Designing an antibody Fv against a Blepharisma stoltei glutaredoxin domain-containing protein

The target is a glutaredoxin domain-containing protein from Blepharisma stoltei: MIKLFLRNFTHSFEQKQMALSLIESNPVIMFSRTTCPYCMQTKSVFKKMEIQPKIIEVDTEKEGDSIKSALKEITNQPTVPNIFIGGIHVGGYDELSEGLTSGSIQKKLKESKVPFKDIQR

The starting Fv, numbered sequentially along each chain, is: VH: EVQLVESGGGLVQPGRSLRLSCAASGFTVSDYAMHWVRQAPGKGLEWVSGIRRIRGKKGYADSVKGRFTISRDNAKNSLYLQMNSLRAEDTALYYCAKPNGPGGWTDGGMDVWGQGTMVTVSS VL: DIQMTQSPSSVSASVGDRVTITCRATQGIFDFLAWYQQKPGKAPKLLIYAASKLQSGVPSRFSGSGSGTDFTLTISSLQPEDFATYYCQQNLMSPHTFGGGTKVEIK

This is the structural model for those sequences.
């Protein structure tokens, strides 16, 4: 009982640390599913901005389910696309689009020293 | 012309301290996650410590945690390793290293290394 | 901590042989795997990053493959200058552990 409980607690902590390492060490990262239309649109936005994000396809990765669970715990967002810039949670496609309109995305990119091409709304 | 030059190694007795320096040229150290890697004579590579670029989060190998401190001085474009309570098993050639690209330490490999500075801990 | 196991620990091969070195992680590390070459008295040299991407200036006979836990470095046609020790390293999580190394000897 106690041994199993401690093992489960340690496992959850390790998966959360894995997700945090991904988020904190990659200037632009998106968690994605290969079959998700909004993920495809997000990739298109980054391509137009000349940004190459780190992309984790949670539907094809061995650790995909673990990462999804950790992201839900960290951000309260269970869905993809799940986007981070400079270690800061942006959200999904709608939040990216709103942030590009307001300029908050461009500010995060500048603060993270990510080269980008600014795009029209 | 990107270079890393380590210094500060030497012969010291167990329990003493040393501070290693790594002078960078051709790039800005605050733009990269920076690392220390050591190699004991005749042994393999061991990652020792790293410092992330954006918020400066520090990491350490279990064997040095609590004894070693990584830091950087952006004005001097330099990385440091403060080594306290040195032990015989800390004897090694110490390298500093820079990852390729600004993507942080989990995205690339270390493409620029210094020549290393030798630390010998012996009574 | 993530442990990296390399095999074999050494290999003897002839010029022109195909040499394969494997690296296994104790947990999934996606593609956060680098390969290094080290010759005696020299600093390590980056060969492969992100599991399969060839570093600039590295000959195309070197290639990397794998993701998750199992990774492979391949030298398609061994050359005399490829005598060295090879290391893998995971760079997903601190501590960024190295494998134990594989010494490649030319017969």
């Amino acid at each position: 009982m106690i041994k199993l409980f401690l093992r489960n607690f340690t496992h959850s902590f390790e998966q959360k640390q894995m997700a945090l390492s991904l988020i904190e060490s990659n200037p632009v990262i998106m968690f994605s599913r290969t079959t998700c239309p909004y993920c495809m649109q997000t990739k298109s936005v980054f391509k137009k901005m000349e940004i190459q994000p780190k992309i984790i396809e949670v539907d094809t990765e061995k650790e995909g389910d673990s990462i999804k669970s950790a992201l839900k715990e960290i951000t309260n967002q269970p869905t993809v696309p799940n986007i981070f810039i400079g270690g800061i949670h942006v959200g999904g496609y709608d939040e990216l689009s709103e942030g590009l309109t307001s300029g908050s995305i461009q500010k995060k990119l500048k603060e993270s020293k990510v080269p980008f091409k600014d795009i029209q709304r | 012309e990107v270079q890393l030059v380590e210094s500060g190694g030497g012969l010291v007795q167990p329990g003493r301290s040393l501070r290693l320096s790594c002078a960078a040229s051709g790039f800005t150290v605050s733009d990269y996650a920076m690392h220390w890697v050591r190699q004991a004579p005749g042994k393999g590579l061991e990652w020792v410590s790293g410092i992330r670029r954006i918020r400066g989060k520090k990491g350490y190998a279990d064997s040095v945690k609590g004894r070693f401190t990584i830091s950087r001085d952006n004005a001097k474009n330099s990385l440091y390793l403060q080594m306290n309570s040195l032990r015989a098993e800390d004897t090694a050639l110490y390298y500093c290293a820079k990852p390729n690209g600004p993507g942080g330490w989990t995205d690339g490999g270390m493409d620029v290394w210094g020549q290393g500075t030798m630390v010998t801990v012996s009574s | 901590d993530i442990q990296m196991t390399q095999s074999p620990s050494s290999v003897s091969a002839s010029v022109g042989d195909r040499v394969t070195i494997t690296c296994r992680a104790t947990q999934g590390i996606f593609d956060f795997l680098a390969w290094y070459q080290q010759k005696p008295g020299k600093a390590p040299k980056l060969l492969i990053y992100a599991a399969s991407k060839l570093q600039s200036g590295v000959p195309s006979r070197f290639s990397g493959s794998g993701s998750g836990t199992d990774f492979t470095l391949t030298i398609s046609s061994l050359q005399p200058e490829d005598f060295a020790t090879y290391y893998c390293q995971q760079n997903l999580m601190s501590p960024h552990t190295f494998g134990g190394g594989t010494k490649v000897e030319i017969k």

Every structure and binding outcome here comes from computation, not experiment.

What happens with VH P102->K/VH T106->P/VL F32->Y? Predicted binding is reduced. VH T106 rests against target S25, VL F32 lies on target L22 and K54, and VH P102 has no steady partner. The variant cannot be placed reliably, so its contacts offer no explanation, and the start remains the incumbent.

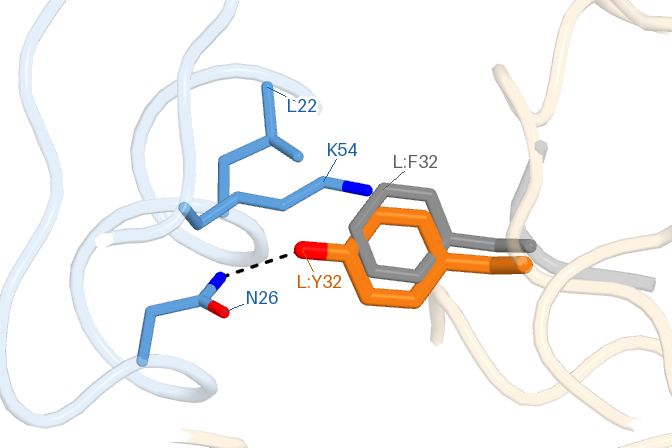
VL F32->Y beside target L22, N26 and K54, with the old side chain gray, the new one orange and target residues blue. In every panel, a dashed line is a polar contact in that particular model; the text goes by what most predictions agree on, which may be fewer bonds.

How does VH R55->Y/VH T106->P fare? It brings a large predicted loss. VH R55 hydrogen-bonds to the backbone of target G86, and tyrosine changes both its reach and its charge. With no dependable model of this complex, neither mutation can be singled out.

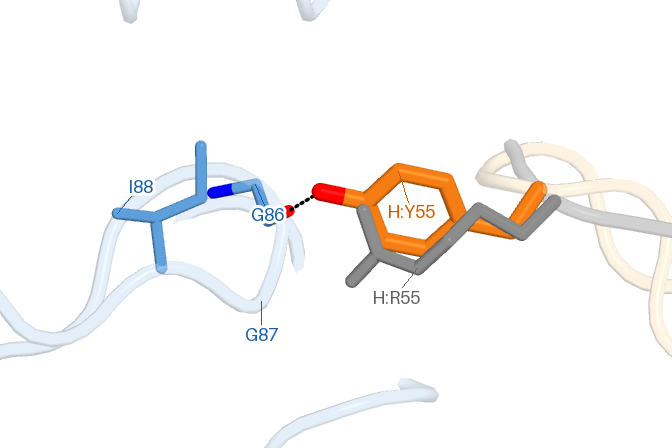
VH R55->Y near target G86, G87 and I88.

What about VH D31->E/VH D107->N/VL F30->W? The result is a predicted loss. The two aspartates form salt bridges with target K113 and K54, respectively, and neither replacement keeps its bridge. VL W30 retains much of the phenylalanine's packing and hydrogen-bonds to target E61, but leaves I56. The binder shifts, also breaking the bridge from VL D31 to target K54, and these lost charge pairs may outweigh the new contacts.

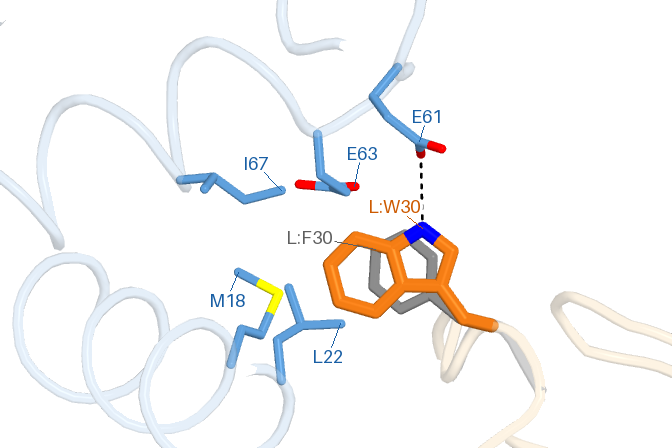
VL F30->W, with the old binder overlaid on the new pose, among target M18, L22, E61, E63 and I67.

Where does VH G103->V/VL F30->D lead? Predicted binding is sharply reduced, and no clear pose emerges. VH G103 only grazes target P27, but VL F30 covers target M18, L22, I56, E61, E63 and I67. Aspartate probably suits neither the hydrophobic residues nor the glutamates there, though the valine may contribute too.

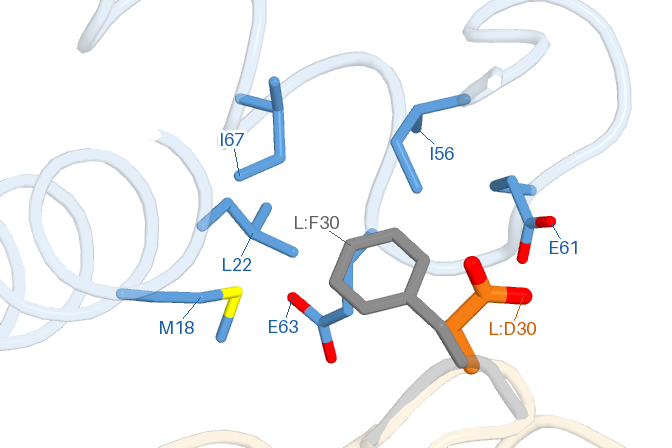
VL F30->D, overlaid on the earlier pose, with target M18, L22, I56, E61, E63 and I67.

What comes of VH R55->Y/VL F30->I/VL F32->Y? Predicted binding is improved, and this becomes the incumbent. VH Y55 trades the bond to target G86 for one to the G87 backbone and leans on E24. VL I30 covers less than phenylalanine but keeps target L22, I56 and E61. VL Y32 preserves the packing on target L22 and K54 and adds a hydrogen bond to N26, plausibly through its hydroxyl. Both tyrosines appeared in earlier losses, so the combination seems to matter.

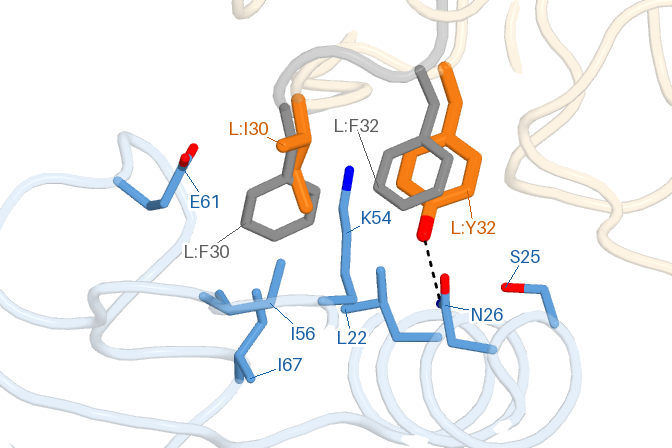
VL F30->I/VL F32->Y with target L22, N26, K54, I56 and E61.

What does VH D31->L/VH W105->I/VL L92->G do? A large predicted loss follows, with no trustworthy pose. In the incumbent, VH D31 pairs with target K113, VH W105 sits on target P27, and VL L92 lies against target M18 and L22. Removing a charge, a broad ring and a hydrophobic side chain together could weaken all three sites.

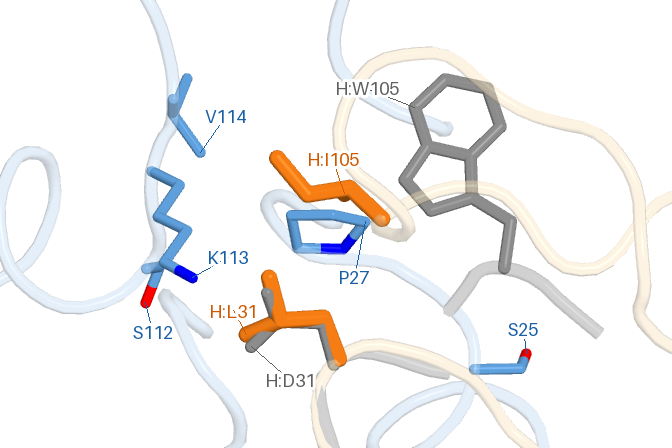
VH W105->I/VH D31->L, overlaid on the earlier pose, near target P27, S112 and K113.

And VH Y55->G/VL Y32->D? Predicted binding is greatly reduced, and the variant's placement is uncertain. Glycine has no side chain to lay on target E24. Aspartate might pair with target K54, but is a poor substitute for a ring against L22, so lost packing is a likely cause.

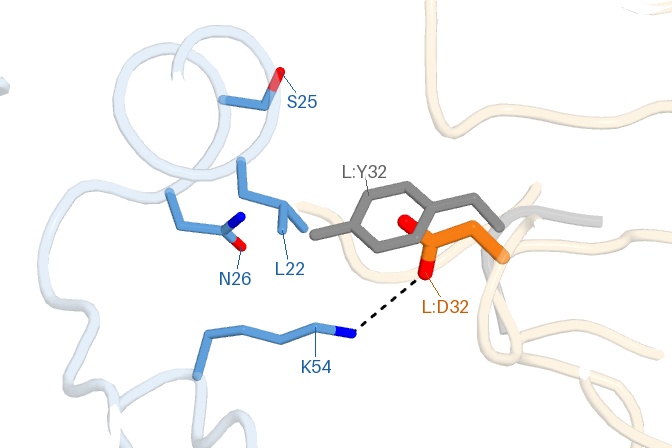
VL Y32->D beside target L22, S25, N26 and K54.

How does VH R53->K/VH Y55->W/VH D107->E compare? Predicted binding is essentially unchanged, so the incumbent stays. VH K53 gains a backbone hydrogen bond to target E24, while VH W55 moves from target E24 and G87 to L20. VH E107 loses the aspartate's marginal contacts. The bridge from VH D31 to target K113 and the packing of VL Y32 on target K54 also go, so gains and losses may cancel.

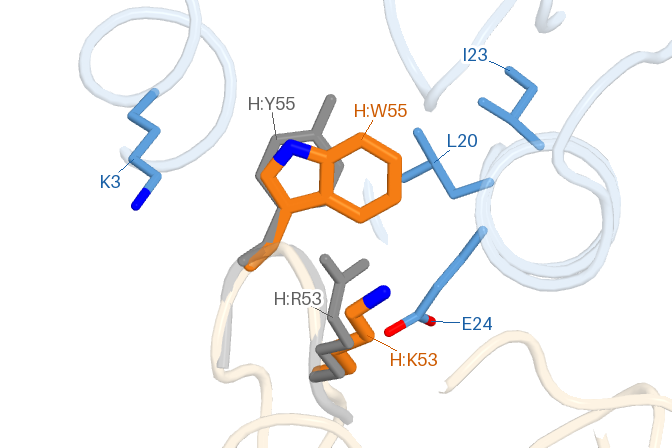
VH Y55->W/VH R53->K, with the old binder overlaid on the new pose, near target L20, I23 and E24.

What follows from VH I54->S/VH D107->E/VL L92->Y? The predicted loss is large, and no pose is well defined. VH E107 was tolerated in the previous combination, which casts suspicion on the others. Serine offers less surface to target E24 than VH I54 does, and tyrosine may be too bulky where VL L92 meets target M18 and L22.

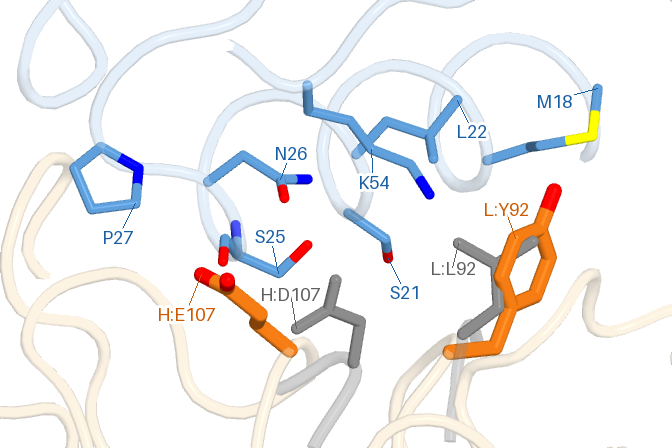
VL L92->Y/VH D107->E with target M18, S21, L22, N26 and K54.

What is the effect of VL I30->W/VL Y32->R/VL L92->K? Predicted binding is much reduced, leaving no reliable model. All three original side chains touch target L22. The mutations put extra bulk and two positive charges around that leucine, with the arginine also near target K54, which probably spoils a shared hydrophobic patch.

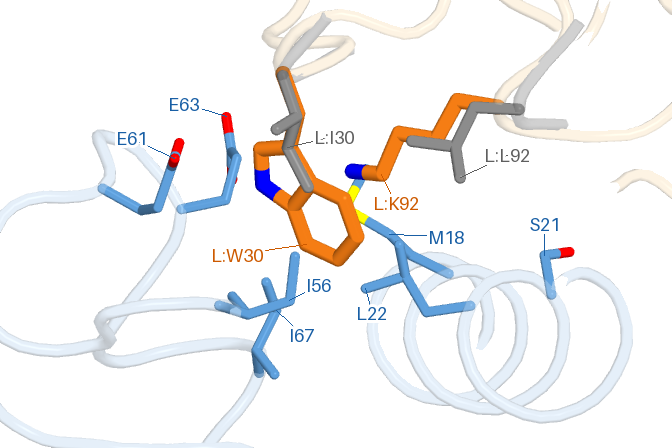
VL I30->W/VL L92->K, overlaid on the earlier pose, with target M18, L22, I56 and E61.

How about VH K57->H/VH P102->K? This is a predicted gain, and both mutations are carried forward. VH K57 only brushes target Q17 and E24, whereas histidine sets its ring against F13. The backbone of VL S94 gains a hydrogen bond to target Q17, although VH D31 loses its bridge to target K113. Neither proline nor lysine at VH 102 holds a steady contact, so any effect there is presumably indirect.

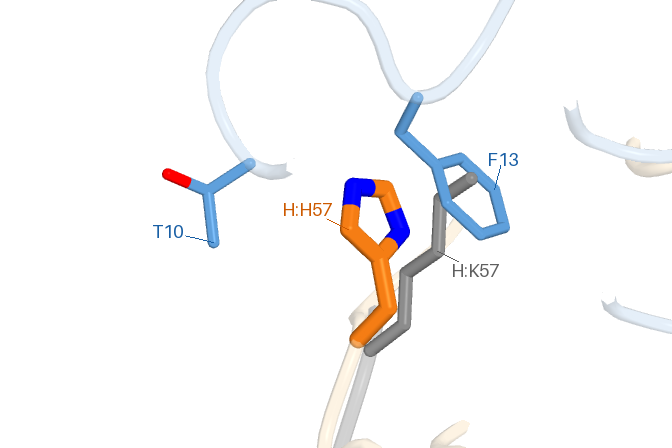
VH K57->H, with the old binder overlaid on the new pose, near target T10 and F13.

What happens with VH I54->F/VH T106->V/VL L92->P? There is a large predicted loss, with no convincing pose. VH I54, VH T106 and VL L92 use their backbones to hydrogen-bond to target E24, S25 and S21, respectively. Changing their shapes may disturb those bonds, and proline would also give up much of the leucine's reach toward target M18 and L22.

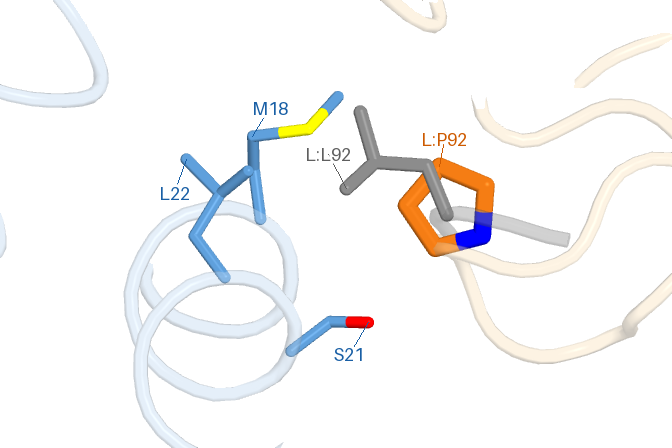
VL L92->P beside target M18, S21 and L22.

Where does VH R53->V/VH P99->D/VH T106->P leave us? Predicted binding is improved, giving a new incumbent. VH P106 packs against target S25 in place of the threonine's backbone hydrogen bond. VH R52 exchanges its salt bridge with target E24 for a hydrogen bond to S25, and VH H57 now bonds to E24. VH V53 and D99 have no steady partners, and the contacts do not settle which mutation helps. VH T106->P also featured in the first two losses, so its value may depend on its surroundings.

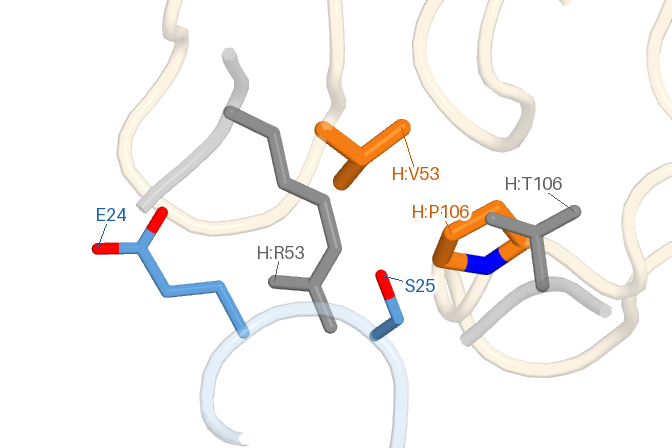
VH T106->P/VH R53->V near target E24 and S25.

What does VH W105->I/VL G28->Q/VL Y32->W bring? Predicted binding is strongly reduced, and the pose is unresolved. VH W105 now spans target E24 through P27 and G86, and hydrogen-bonds to the S112 backbone; isoleucine has neither that breadth nor a side-chain donor. The other mutations may disturb the bonds from the VL G28 backbone to target E63 and from VL Y32 to target N26.

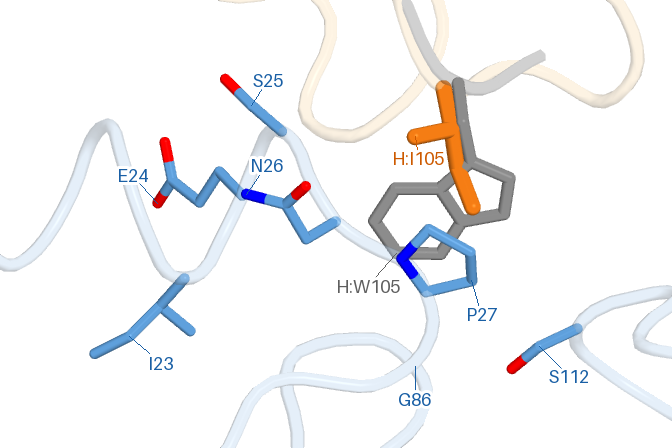
VH W105->I, overlaid on the earlier pose, with target E24, S25, N26, P27, G86 and S112.

And VH W105->I/VL D31->Y/VL Y32->A? The predicted loss is large, without a credible pose. Besides the tryptophan, this removes the charge that pairs VL D31 with target K54 and the ring that VL Y32 lays on target L22 and K54. That lysine is likely left poorly matched.

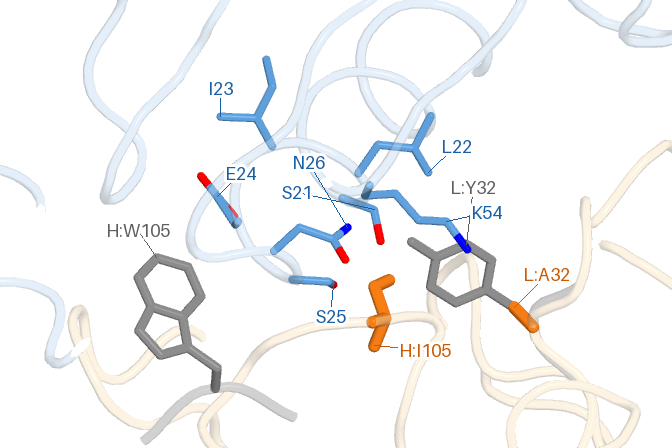
VH W105->I/VL Y32->A, overlaid on the earlier pose, with target L22, E24, S25, N26 and K54.

What comes of VH G103->E/VH W105->S? Predicted binding is greatly reduced. VH S105 only skims target P27, and VH E103, much like the glycine, makes just glancing contact around target K113. The binder shifts: VH I54 gains packing, but VH R52 and P106 leave target S25, and VL I30 leaves target I56. The missing indole is the likeliest cause, although it is never replaced alone.

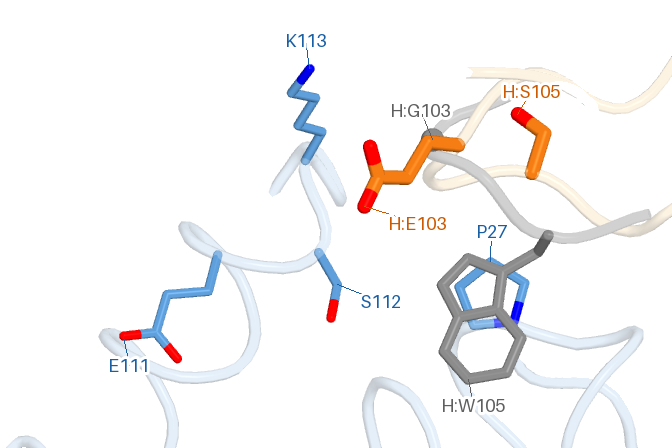
VH W105->S/VH G103->E, with the old binder overlaid on the new pose, near target P27, S112 and K113.

The best design comes from the thirteenth trial, with a confidently modelled interface and a large predicted gain over the start. It carries VH R53->V/R55->Y/K57->H/P99->D/P102->K/T106->P and VL F30->I/F32->Y: VH: EVQLVESGGGLVQPGRSLRLSCAASGFTVSDYAMHWVRQAPGKGLEWVSGIRVIYGHKGYADSVKGRFTISRDNAKNSLYLQMNSLRAEDTALYYCAKDNGKGGWPDGGMDVWGQGTMVTVSS VL: DIQMTQSPSSVSASVGDRVTITCRATQGIIDYLAWYQQKPGKAPKLLIYAASKLQSGVPSRFSGSGSGTDFTLTISSLQPEDFATYYCQQNLMSPHTFGGGTKVEIK

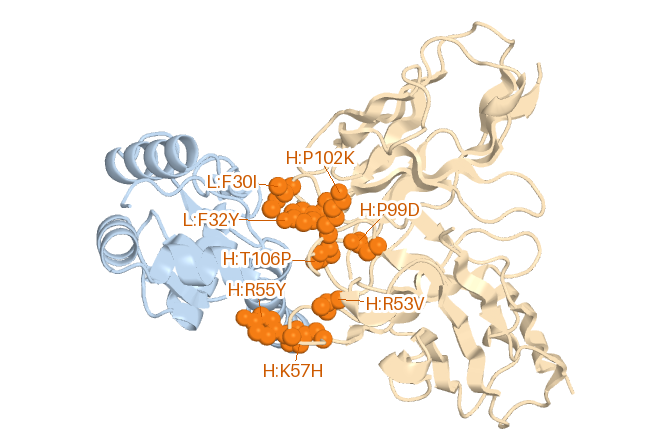
The final complex, with the target pale blue, the binder pale orange and side chains that differ from the start as orange spheres.

So what does this target want? The predictions favor hydrophobic cover around its M18, L22 and I56, supplied by VL I30, L92 and M93. At VL 32 they favor tyrosine, which packs on target L22 and K54 and bonds to N26, with the acidic VL D31 pairing with K54. The VL G28 backbone and framework VL T69 add hydrogen bonds to target E63 and K62.

Along target E24 to P27, they favor the broad ring of VH W105, an aromatic side chain at VH 55, proline at VH 106 in this setting, and hydrogen-bonding partners at VH 52 and 57. The salt bridge to target K113 appears dispensable. The predictions disfavor shrinking VH W105, replacing VL L92 or Y32, and putting charge or tryptophan at VL 30, though each of these lessons rests on mutations made in combination.